The target was a TolC family protein, possibly a single domain of it.

Target sequence: MSGEARQEGGAVPSPLPALSADALRAASAEVIRATAELERSARVLAEVRFELDTQEAERIAAGIEGKNESERKANLRLQLSEKYAELSGAEIGAAGARADLDIAKVRLDCLRFQLRLLEVQAGGRA

Starting binder sequence: MDKEEMKKALDILKSKHPEIAKSELDRIFEEVDSGASLEENIYAVRFYFKHNRGLDLTEDDFR

A model of the two together, with the target as the first chain:
Amino acid sequence: MSGEARQEGGAVPSPLPALSADALRAASAEVIRATAELERSARVLAEVRFELDTQEAERIAAGIEGKNESERKANLRLQLSEKYAELSGAEIGAAGARADLDIAKVRLDCLRFQLRLLEVQAGGRA
Amino acid sequence: MDKEEMKKALDILKSKHPEIAKSELDRIFEEVDSGASLEENIYAVRFYFKHNRGLDLTEDDFR
């Protein structure tokens, strides 16, 4: 309902809560949300790559200044420097979303192992 | 790219936007293209925050 319980520090993982049905549901929901974020970040990356490839093709077809291949390649890179920077930013975004999903999966796994331990303890003590 | 200047730029960003986690900025620093210019990497970081965090940054946020 509100974000008041949200921890400051965004990328720093909060401590695992005690095992409960609510903790399992929250960790599962976080994996789902992180998966969707990775898919969104991958789509942004693909769109930026496509746009860069398209603009490169257009500049090549229009003719690039340069006395040799190396000079023409450098001039193309300079003409499209903002698009190359956008590609770098999108790559950073996808890598970050991957890391967030990996962390979410580990947190869910840790809760699942706690449940397994309790099941073993209950069976060994029944 | 001058890694010391990029690190200074990200430290300034953190001071002006304390809501950004230091660990997020450390990850970004490891992932920027060391072969690109400082200006290109600052633009890449602005793109990242706009599209991944909804935060519109300007060049002044890094100075």
């Amino acid at each position: 309902m509100s974000g008041e319980a949200r921890q400051e520090g965004g990328a720093v993982p909060s401590p695992l809560p005690a095992l409960s049905a609510d903790a399992l549901r929250a960790a599962s929901a976080e994996v789902i949300r992180a998966t969707a974020e990775l898919e969104r970040s991958a789509r942004v990356l693909a769109e930026v790559r496509f746009e860069l490839d398209t603009q490169e093709a257009e500049r090549i077809a229009a003719g690039i200044e340069g006395k040799n291949e190396s000079e023409r390649k450098a001039n193309l890179r300079l003409q499209l420097s903002e698009k190359y920077a956008e590609l770098s930013g999108a790559e950073i975004g996808a890598a970050g979303a991957r890391a967030d999903l990996d962390i979410a999966k580990v947190r869910l796994d840790c809760l699942r192992f706690q449940l397994r331990l309790l099941e073993v303890q209950a069976g060994g003590r029944a | 790219m001058d890694k010391e200047e990029m690190k200074k730029a990200l430290d300034i960003l953190k001071s002006k936007h304390p809501e950004i986690a230091k660990s997020e900025l450390d990850r970004i620093f490891e992932e920027v293209d060391s072969g690109a210019s400082l200006e290109e990497n600052i633009y890449a970081v602005r793109f990242y925050f706009k599209h991944n965090r909804g935060l519109d940054l300007t060049e002044d946020d890094f100075r």

Nothing here was measured in a laboratory: both the structures and the effect of each change were computed predictions.

## Variant 1: R27I+V32F

The starting binder was the first template. Its R27, in helix 2, rested against target G96, while loop residue V32 grazed target I92. Under R27I+V32F, predicted binding was far worse. The variant could not be placed reliably on the target. Losing the long, charged arginine or adding a bulky ring could each have been responsible.

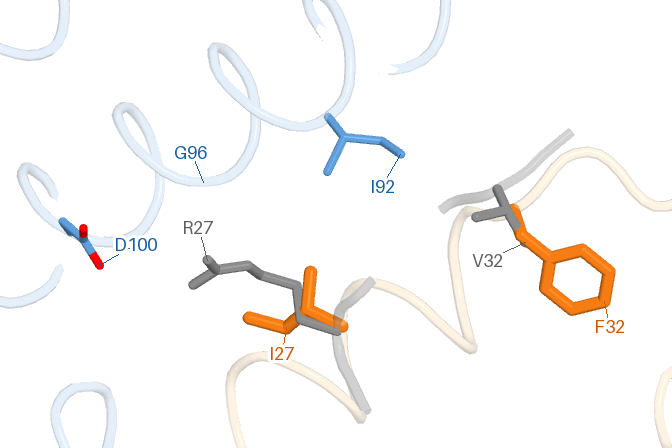
R27I+V32F laid onto the template's pose near target I92, G96 and D100, with old side chains gray, new ones orange and target residues blue. In every panel, a dashed line is a polar contact in that particular model; the discussion ignores those that don't recur across predictions.

## Variant 2: I28M+A36W

Binder I28, in helix 2, lightly touched target I92, and loop residue A36 just reached target R77. Much weaker binding was computed for I28M+A36W, and no dependable binding position emerged. The large, rigid tryptophan may have crowded the interface, or methionine may have disturbed the packing of helix 2.

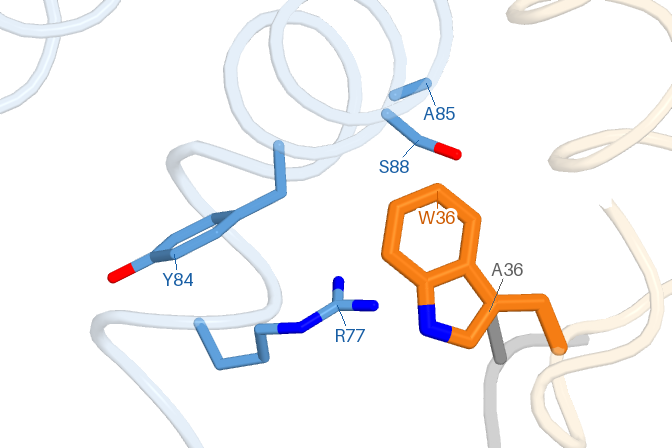
A36W with target R77, Y84, A85 and S88.

## Variant 3: R27S+F47H

Binder R27 met target G96, and F47, in helix 3, lay across target V44, E86, G89 and A90. R27S+F47H was likely a major setback, with no trustworthy complex predicted. Glycine and alanine leave room for a broad nonpolar ring, so the smaller, more polar histidine plausibly suited this patch poorly. Serine also gave up the arginine's reach.

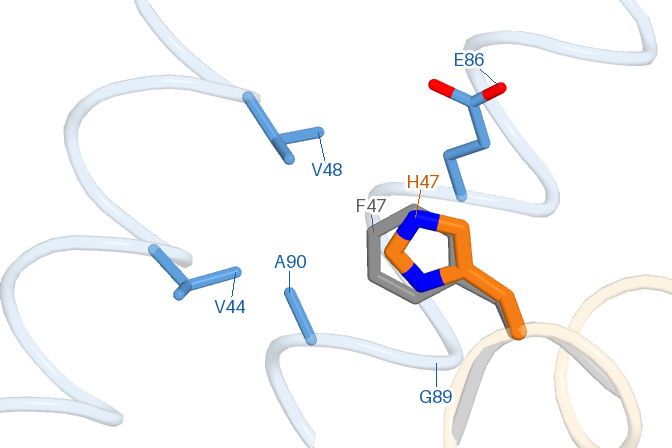
F47H laid onto the template's pose beside target V44, V48, E86, G89 and A90.

## Variant 4: D33Q+A44I

Binder loop residue D33 brushed target S88, and A44, in helix 3, sat against target A85 and S88. Computed against the template, D33Q+A44I was strongly negative for binding. Its position on the target was uncertain. Alanine lets helices approach closely, and a branched isoleucine may have held them apart, although D33Q could have contributed.

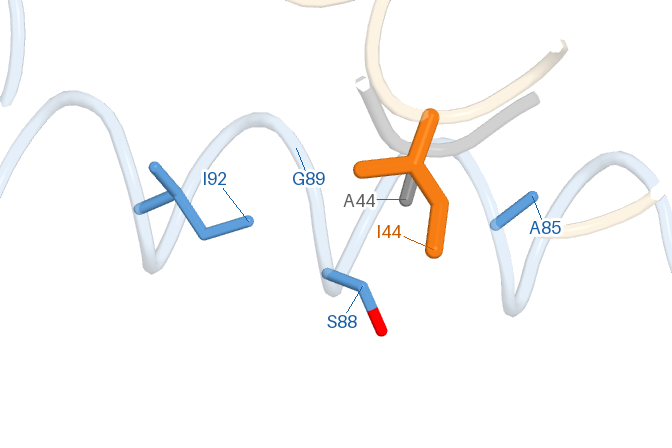
A44I with target A85, S88, G89 and I92.

## Variant 5: I28D+V32I

Binder I28 and V32 both lay at the fringe of target I92. I28D+V32I yielded a binder predicted to grip much less firmly than the template. Both new side chains nestled against target I92, so closer contact alone did not explain the result. Putting a charged aspartate in nonpolar surroundings may have been costly, since it must shed water there.

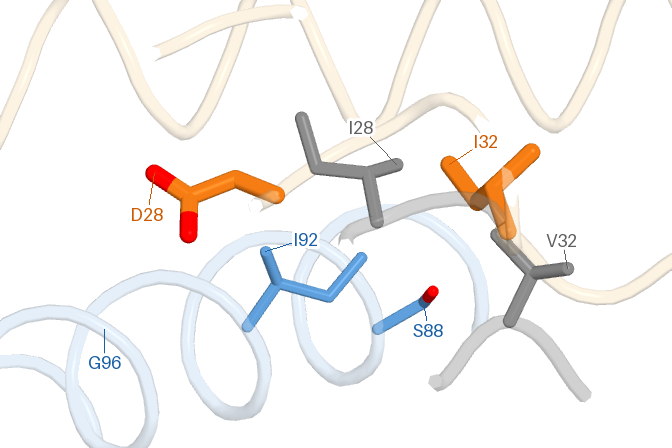
I28D+V32I with target S88, I92 and G96.

## Variant 6: A36M+H51N

Binder A36 had only a glancing contact with target R77, and H51, in helix 3, had no consistent partner. For predicted binding, A36M+H51N was beneficial, and it became the template.

M36 settled against target A85 and S88, while N51 formed a backbone hydrogen bond with target R40. Flexible methionine may have fitted a shallow surface that the earlier tryptophan could not. Either new contact, or both, could have supplied the gain.

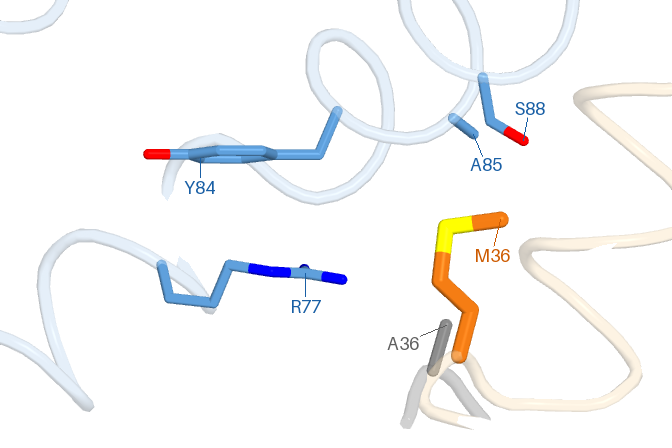
A36M with target R77, Y84, A85 and S88.

## Variant 7: E40P+F47H

Binder E40, in helix 3, formed a salt bridge with target R77. Binder F47 now covered target V48 as well as V44, E86, G89 and A90. Under E40P+F47H, modelled binding was much worse, and no convincing complex formed. Proline removed the negative charge and can distort a helix, while histidine again made the ring more polar. Either change could have sufficed.

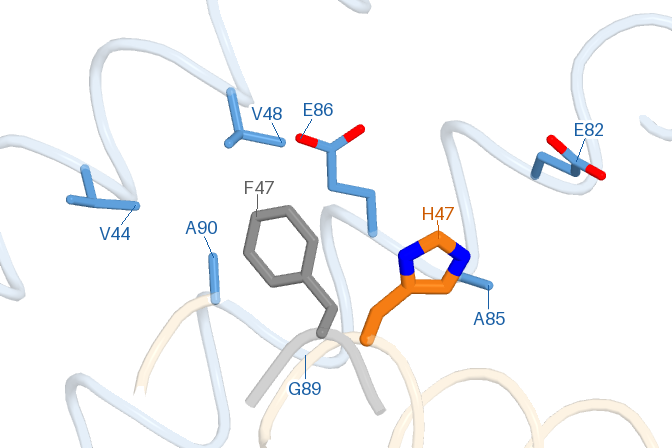
F47H with target V44, V48, E82, A85, E86, G89 and A90.

## Variant 8: A44V+F47L

Binder A44 fitted against target A85 and S88, one helical turn from F47 and its patch around target G89 and A90. Far weaker binding was computed for A44V+F47L. The variant found no well-defined position. Both replacements stayed nonpolar, suggesting that shape mattered: valine added bulk at a close approach, and leucine lacked the flat aromatic face.

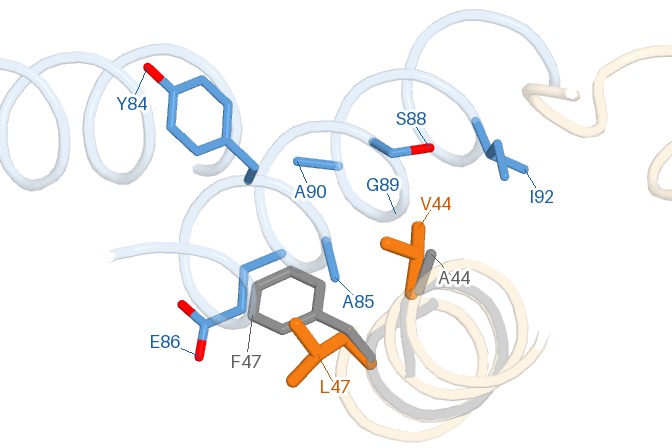
A44V+F47L laid onto the template's pose near target A85, E86, S88, G89 and A90.

## Variant 9: S23G+V32I

Binder S23, in helix 2, made no lasting target contact, and V32 skimmed target I92. S23G+V32I was likely a wash, and the template was retained. G23 remained unengaged, and I32 touched target I92 as lightly as valine had. That V32I was tolerated here pointed toward I28D as the problem in variant 5.

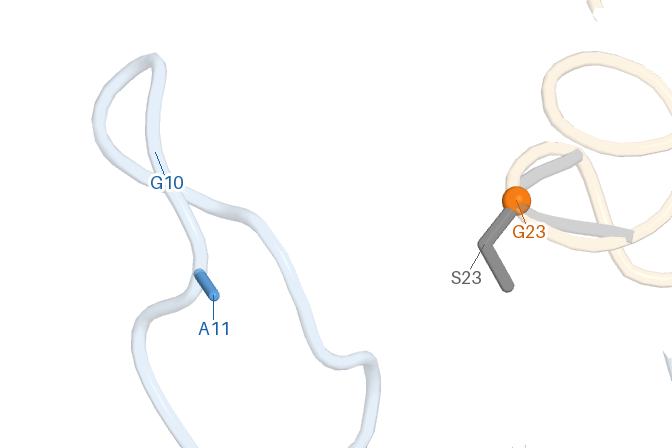
S23G with target G10 and A11.

## Variant 10: M36I+E40I

Binder M36 leaned on target A85 and S88, and E40 paired with target R77. Computed against the template, M36I+E40I was sharply negative for binding. No reliable arrangement was found. Isoleucine at 40 could not pair with arginine, and at 36 it was shorter and stiffer than methionine, so both contacts may have suffered.

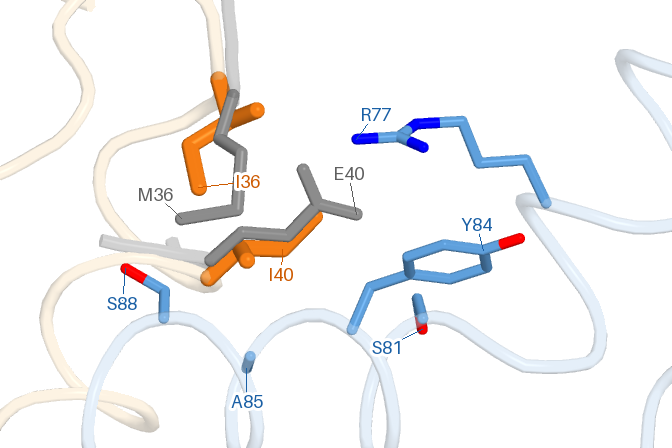
M36I+E40I with target R77, S81, Y84, A85 and S88.

## Variant 11: I28V+A44K

Binder I28 bordered target I92, while A44 lay close against target A85 and S88. I28V+A44K yielded a binder expected to grip far less firmly, with no credible placement on the target. A long, charged lysine probably fitted badly in space suited to a methyl group, although shortening residue 28 may also have mattered.

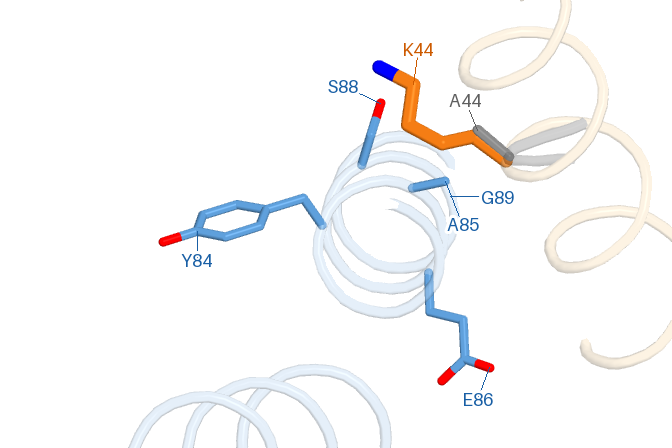
A44K laid onto the template's pose beside target Y84, A85, E86, S88 and G89.

## Variant 12: D33F+F47A

Binder D33 was in marginal contact with target S88, and F47 spanned target V44, V48, E86, G89 and A90. For predicted binding, D33F+F47A was very harmful. The complex was left poorly defined. Alanine would have uncovered most of the surface beneath the ring, and a new phenylalanine in the loop apparently could not compensate.

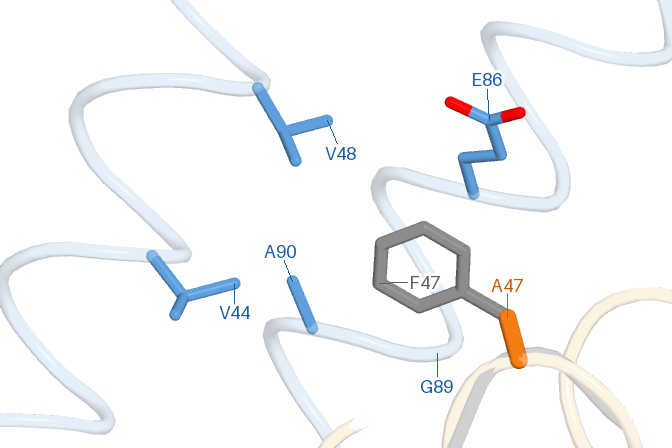
F47A laid onto the template's pose beside target V44, V48, E86, G89 and A90.

## Variant 13: Y43L+R53S

Binder Y43, in helix 3, lay against target E82, A85 and E86, whereas R53, further along that helix, had no regular partner. Under Y43L+R53S, predicted binding was better, and this variant became the template.

L43 kept contact with target E82 and A85, and S53 remained free of the target. Binder F47 gained target E82 but lost V44, V48 and G89, while binder Y48 picked up target G89. The smaller leucine may have let the helix settle differently, but these exchanges did not clearly explain the gain, and R53S could have acted indirectly.

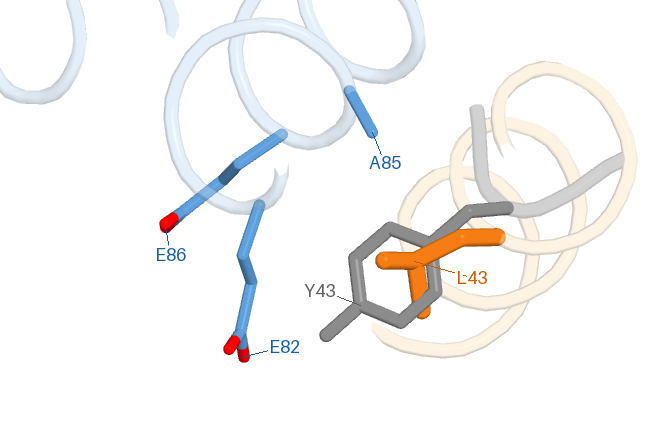
Y43L with target E82, A85 and E86.

## Variant 14: E31L+N51Q

Binder E31, in helix 2, rested on target I92, and N51 made its backbone hydrogen bond with target R40. Tighter binding was computed for E31L+N51Q, which was carried forward as the template.

L31 touched both target I92 and A95, a nonpolar surface that plausibly suited leucine better than glutamate. The longer Q51 kept the hydrogen bond and reached target V44. Elsewhere, binder R27 gained a hydrogen bond to the backbone of target G96, and F47 recovered target V44 and V48. Binder L43 and F47 left target E82, and Y48 left target G89. The benefit could not be assigned to either replacement alone.

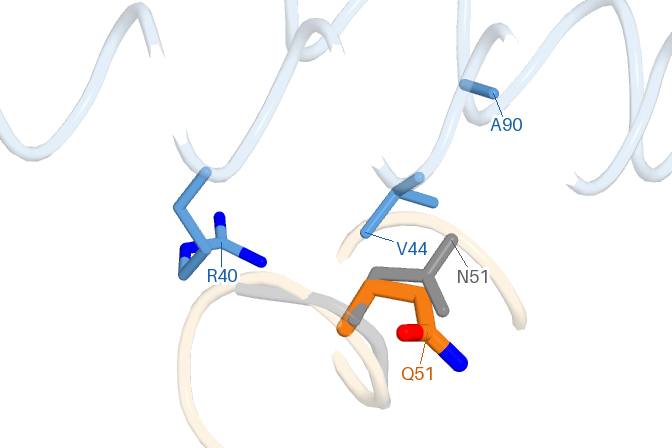
N51Q with target R40, V44 and A90.

## Variant 15: I28M+N52L

Binder I28 still grazed target I92, and N52, in helix 3, was hydrogen-bonded to target R40. I28M+N52L was likely a severe setback. M28 remained in faint contact with target I92, while L52 made a backbone hydrogen bond with target R40 and touched G93. Leucine's side chain cannot hydrogen-bond, which may have mattered, but I28M had also appeared in the poorly performing variant 2.

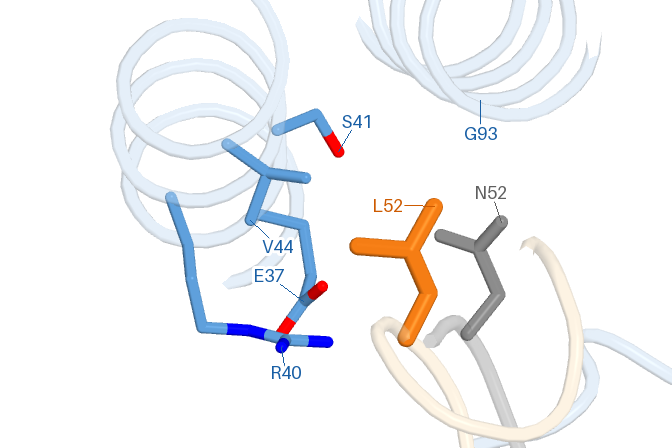
N52L with target E37, R40, S41, V44 and G93.

## Variant 16: V32M+L43R

Binder V32 brushed target I92, and L43 sat against target A85. Computed against the template, V32M+L43R was essentially flat for binding, and it was not adopted. M32 stayed peripheral, R43 only skimmed target E82 and A85, and binder I28 made fuller contact with target I92. No salt bridge appeared despite the nearby glutamate. Position 43 seemed open enough to accept quite different side chains.

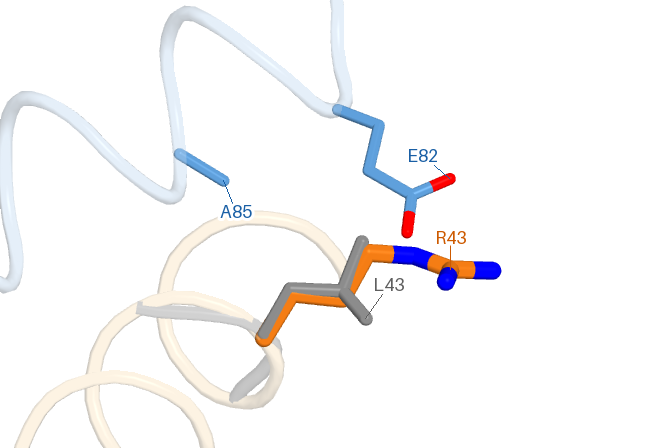
L43R with target E82 and A85.

## Variant 17: I28L+A44V

Binder I28 lay at the edge of target I92, and A44 fitted against target A85 and S88. I28L+A44V yielded a binder predicted to grip much less firmly than the template.

The new residues kept the same partners, but the binder shifted. Its F47 left target V44 and V48 for E82 and A85, its M36 lost target S88, and its Q51 gained a hydrogen bond to the backbone of target E86. Extra bulk at binder position 44 may have displaced helix 3, consistent with earlier enlargements there, although I28L remained a possible cause.

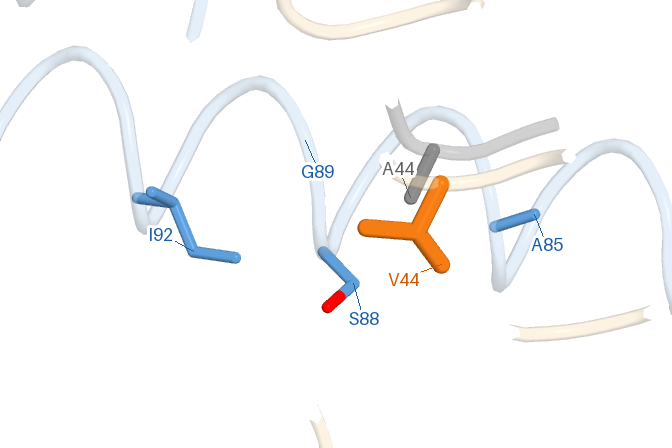
A44V with target A85, S88, G89 and I92.

## Variant 18: F47Y+Q51F

Binder F47 covered target V44, V48, E86, G89 and A90, while Q51 touched target V44 and made a backbone hydrogen bond with R40. For predicted binding, F47Y+Q51F was inconsequential, and the template stayed.

The binder nevertheless moved. Y47 hydrogen-bonded to target E82 and lay against E82 and E86. F51 kept the backbone bond and took over target V44, V48, E86 and A90. Binder L43 regained target E82, and Y48 regained target G89. One ring appeared to stand in for the other, which may explain why this replacement of F47 was tolerated.

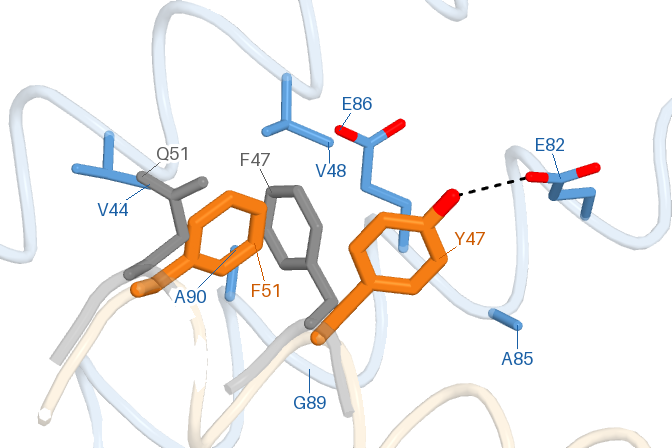
F47Y+Q51F with target V44, V48, E82, A85, E86, G89 and A90.

## Variant 19: R27N+F47L

Binder R27 lay against target G96, hydrogen-bonded to its backbone and formed a salt bridge with target D100. Binder F47 occupied its patch around target V44 and A90. Under R27N+F47L, predicted binding was far worse, and the variant could not be positioned with confidence. Asparagine lacked the length and charge for the salt bridge, and leucine left the patch without a ring, so both probably contributed.

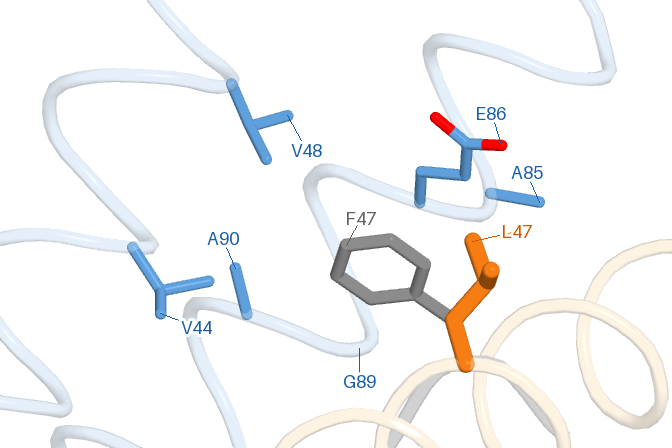
F47L laid onto the template's pose beside target V44, V48, A85, E86, G89 and A90.

## The resulting design and the target's preferences

Variant 14 was the best overall, differing from the start by E31L+A36M+Y43L+H51Q+R53S. It was predicted to bind far better than the starting binder, with a confidently modelled interface.

Final binder sequence: MDKEEMKKALDILKSKHPEIAKSELDRIFELVDSGMSLEENILAVRFYFKQNSGLDLTEDDFR

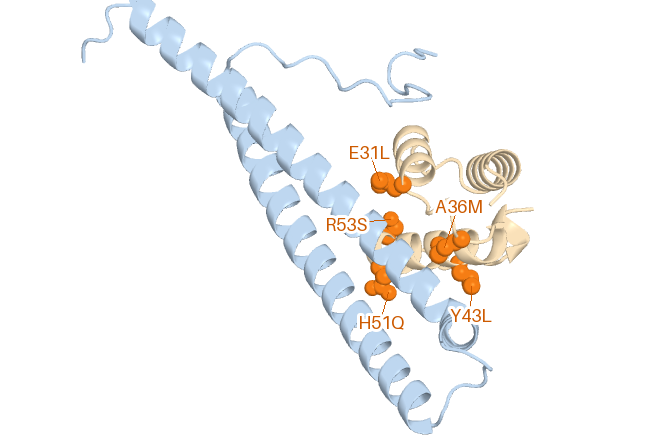
The whole final complex, with the target pale blue, the binder pale orange and side chains that differ from the start as orange spheres.

Because replacements came in pairs, preferences at individual positions remained inferences. The predictions favored a close nonpolar fit along a target helix rich in glycine and alanine. Binder helix 3 supplied its core: a small A44 against target A85 and S88, an aromatic F47 over target V44, V48, G89 and A90, and Y48 against target I92 and G93, though Y48 was never varied. Medium-sized nonpolar side chains extended that surface, with binder L31 on target I92 and A95, and flexible M36 on target A85 and S88.

Around this core, the predictions favored polar partners: binder R27 for target D100 and the G96 backbone, binder E40 for target R77, and binder Q51 and N52 for target R40. Binder positions 23, 32, 43 and 51 allowed some variety.

The predictions argued against enlarging binder A44, leaving the F47 patch without a large nonpolar ring, or giving up either salt bridge. They also urged caution at binder I28: despite its light target contact, every variant that replaced it fared far worse.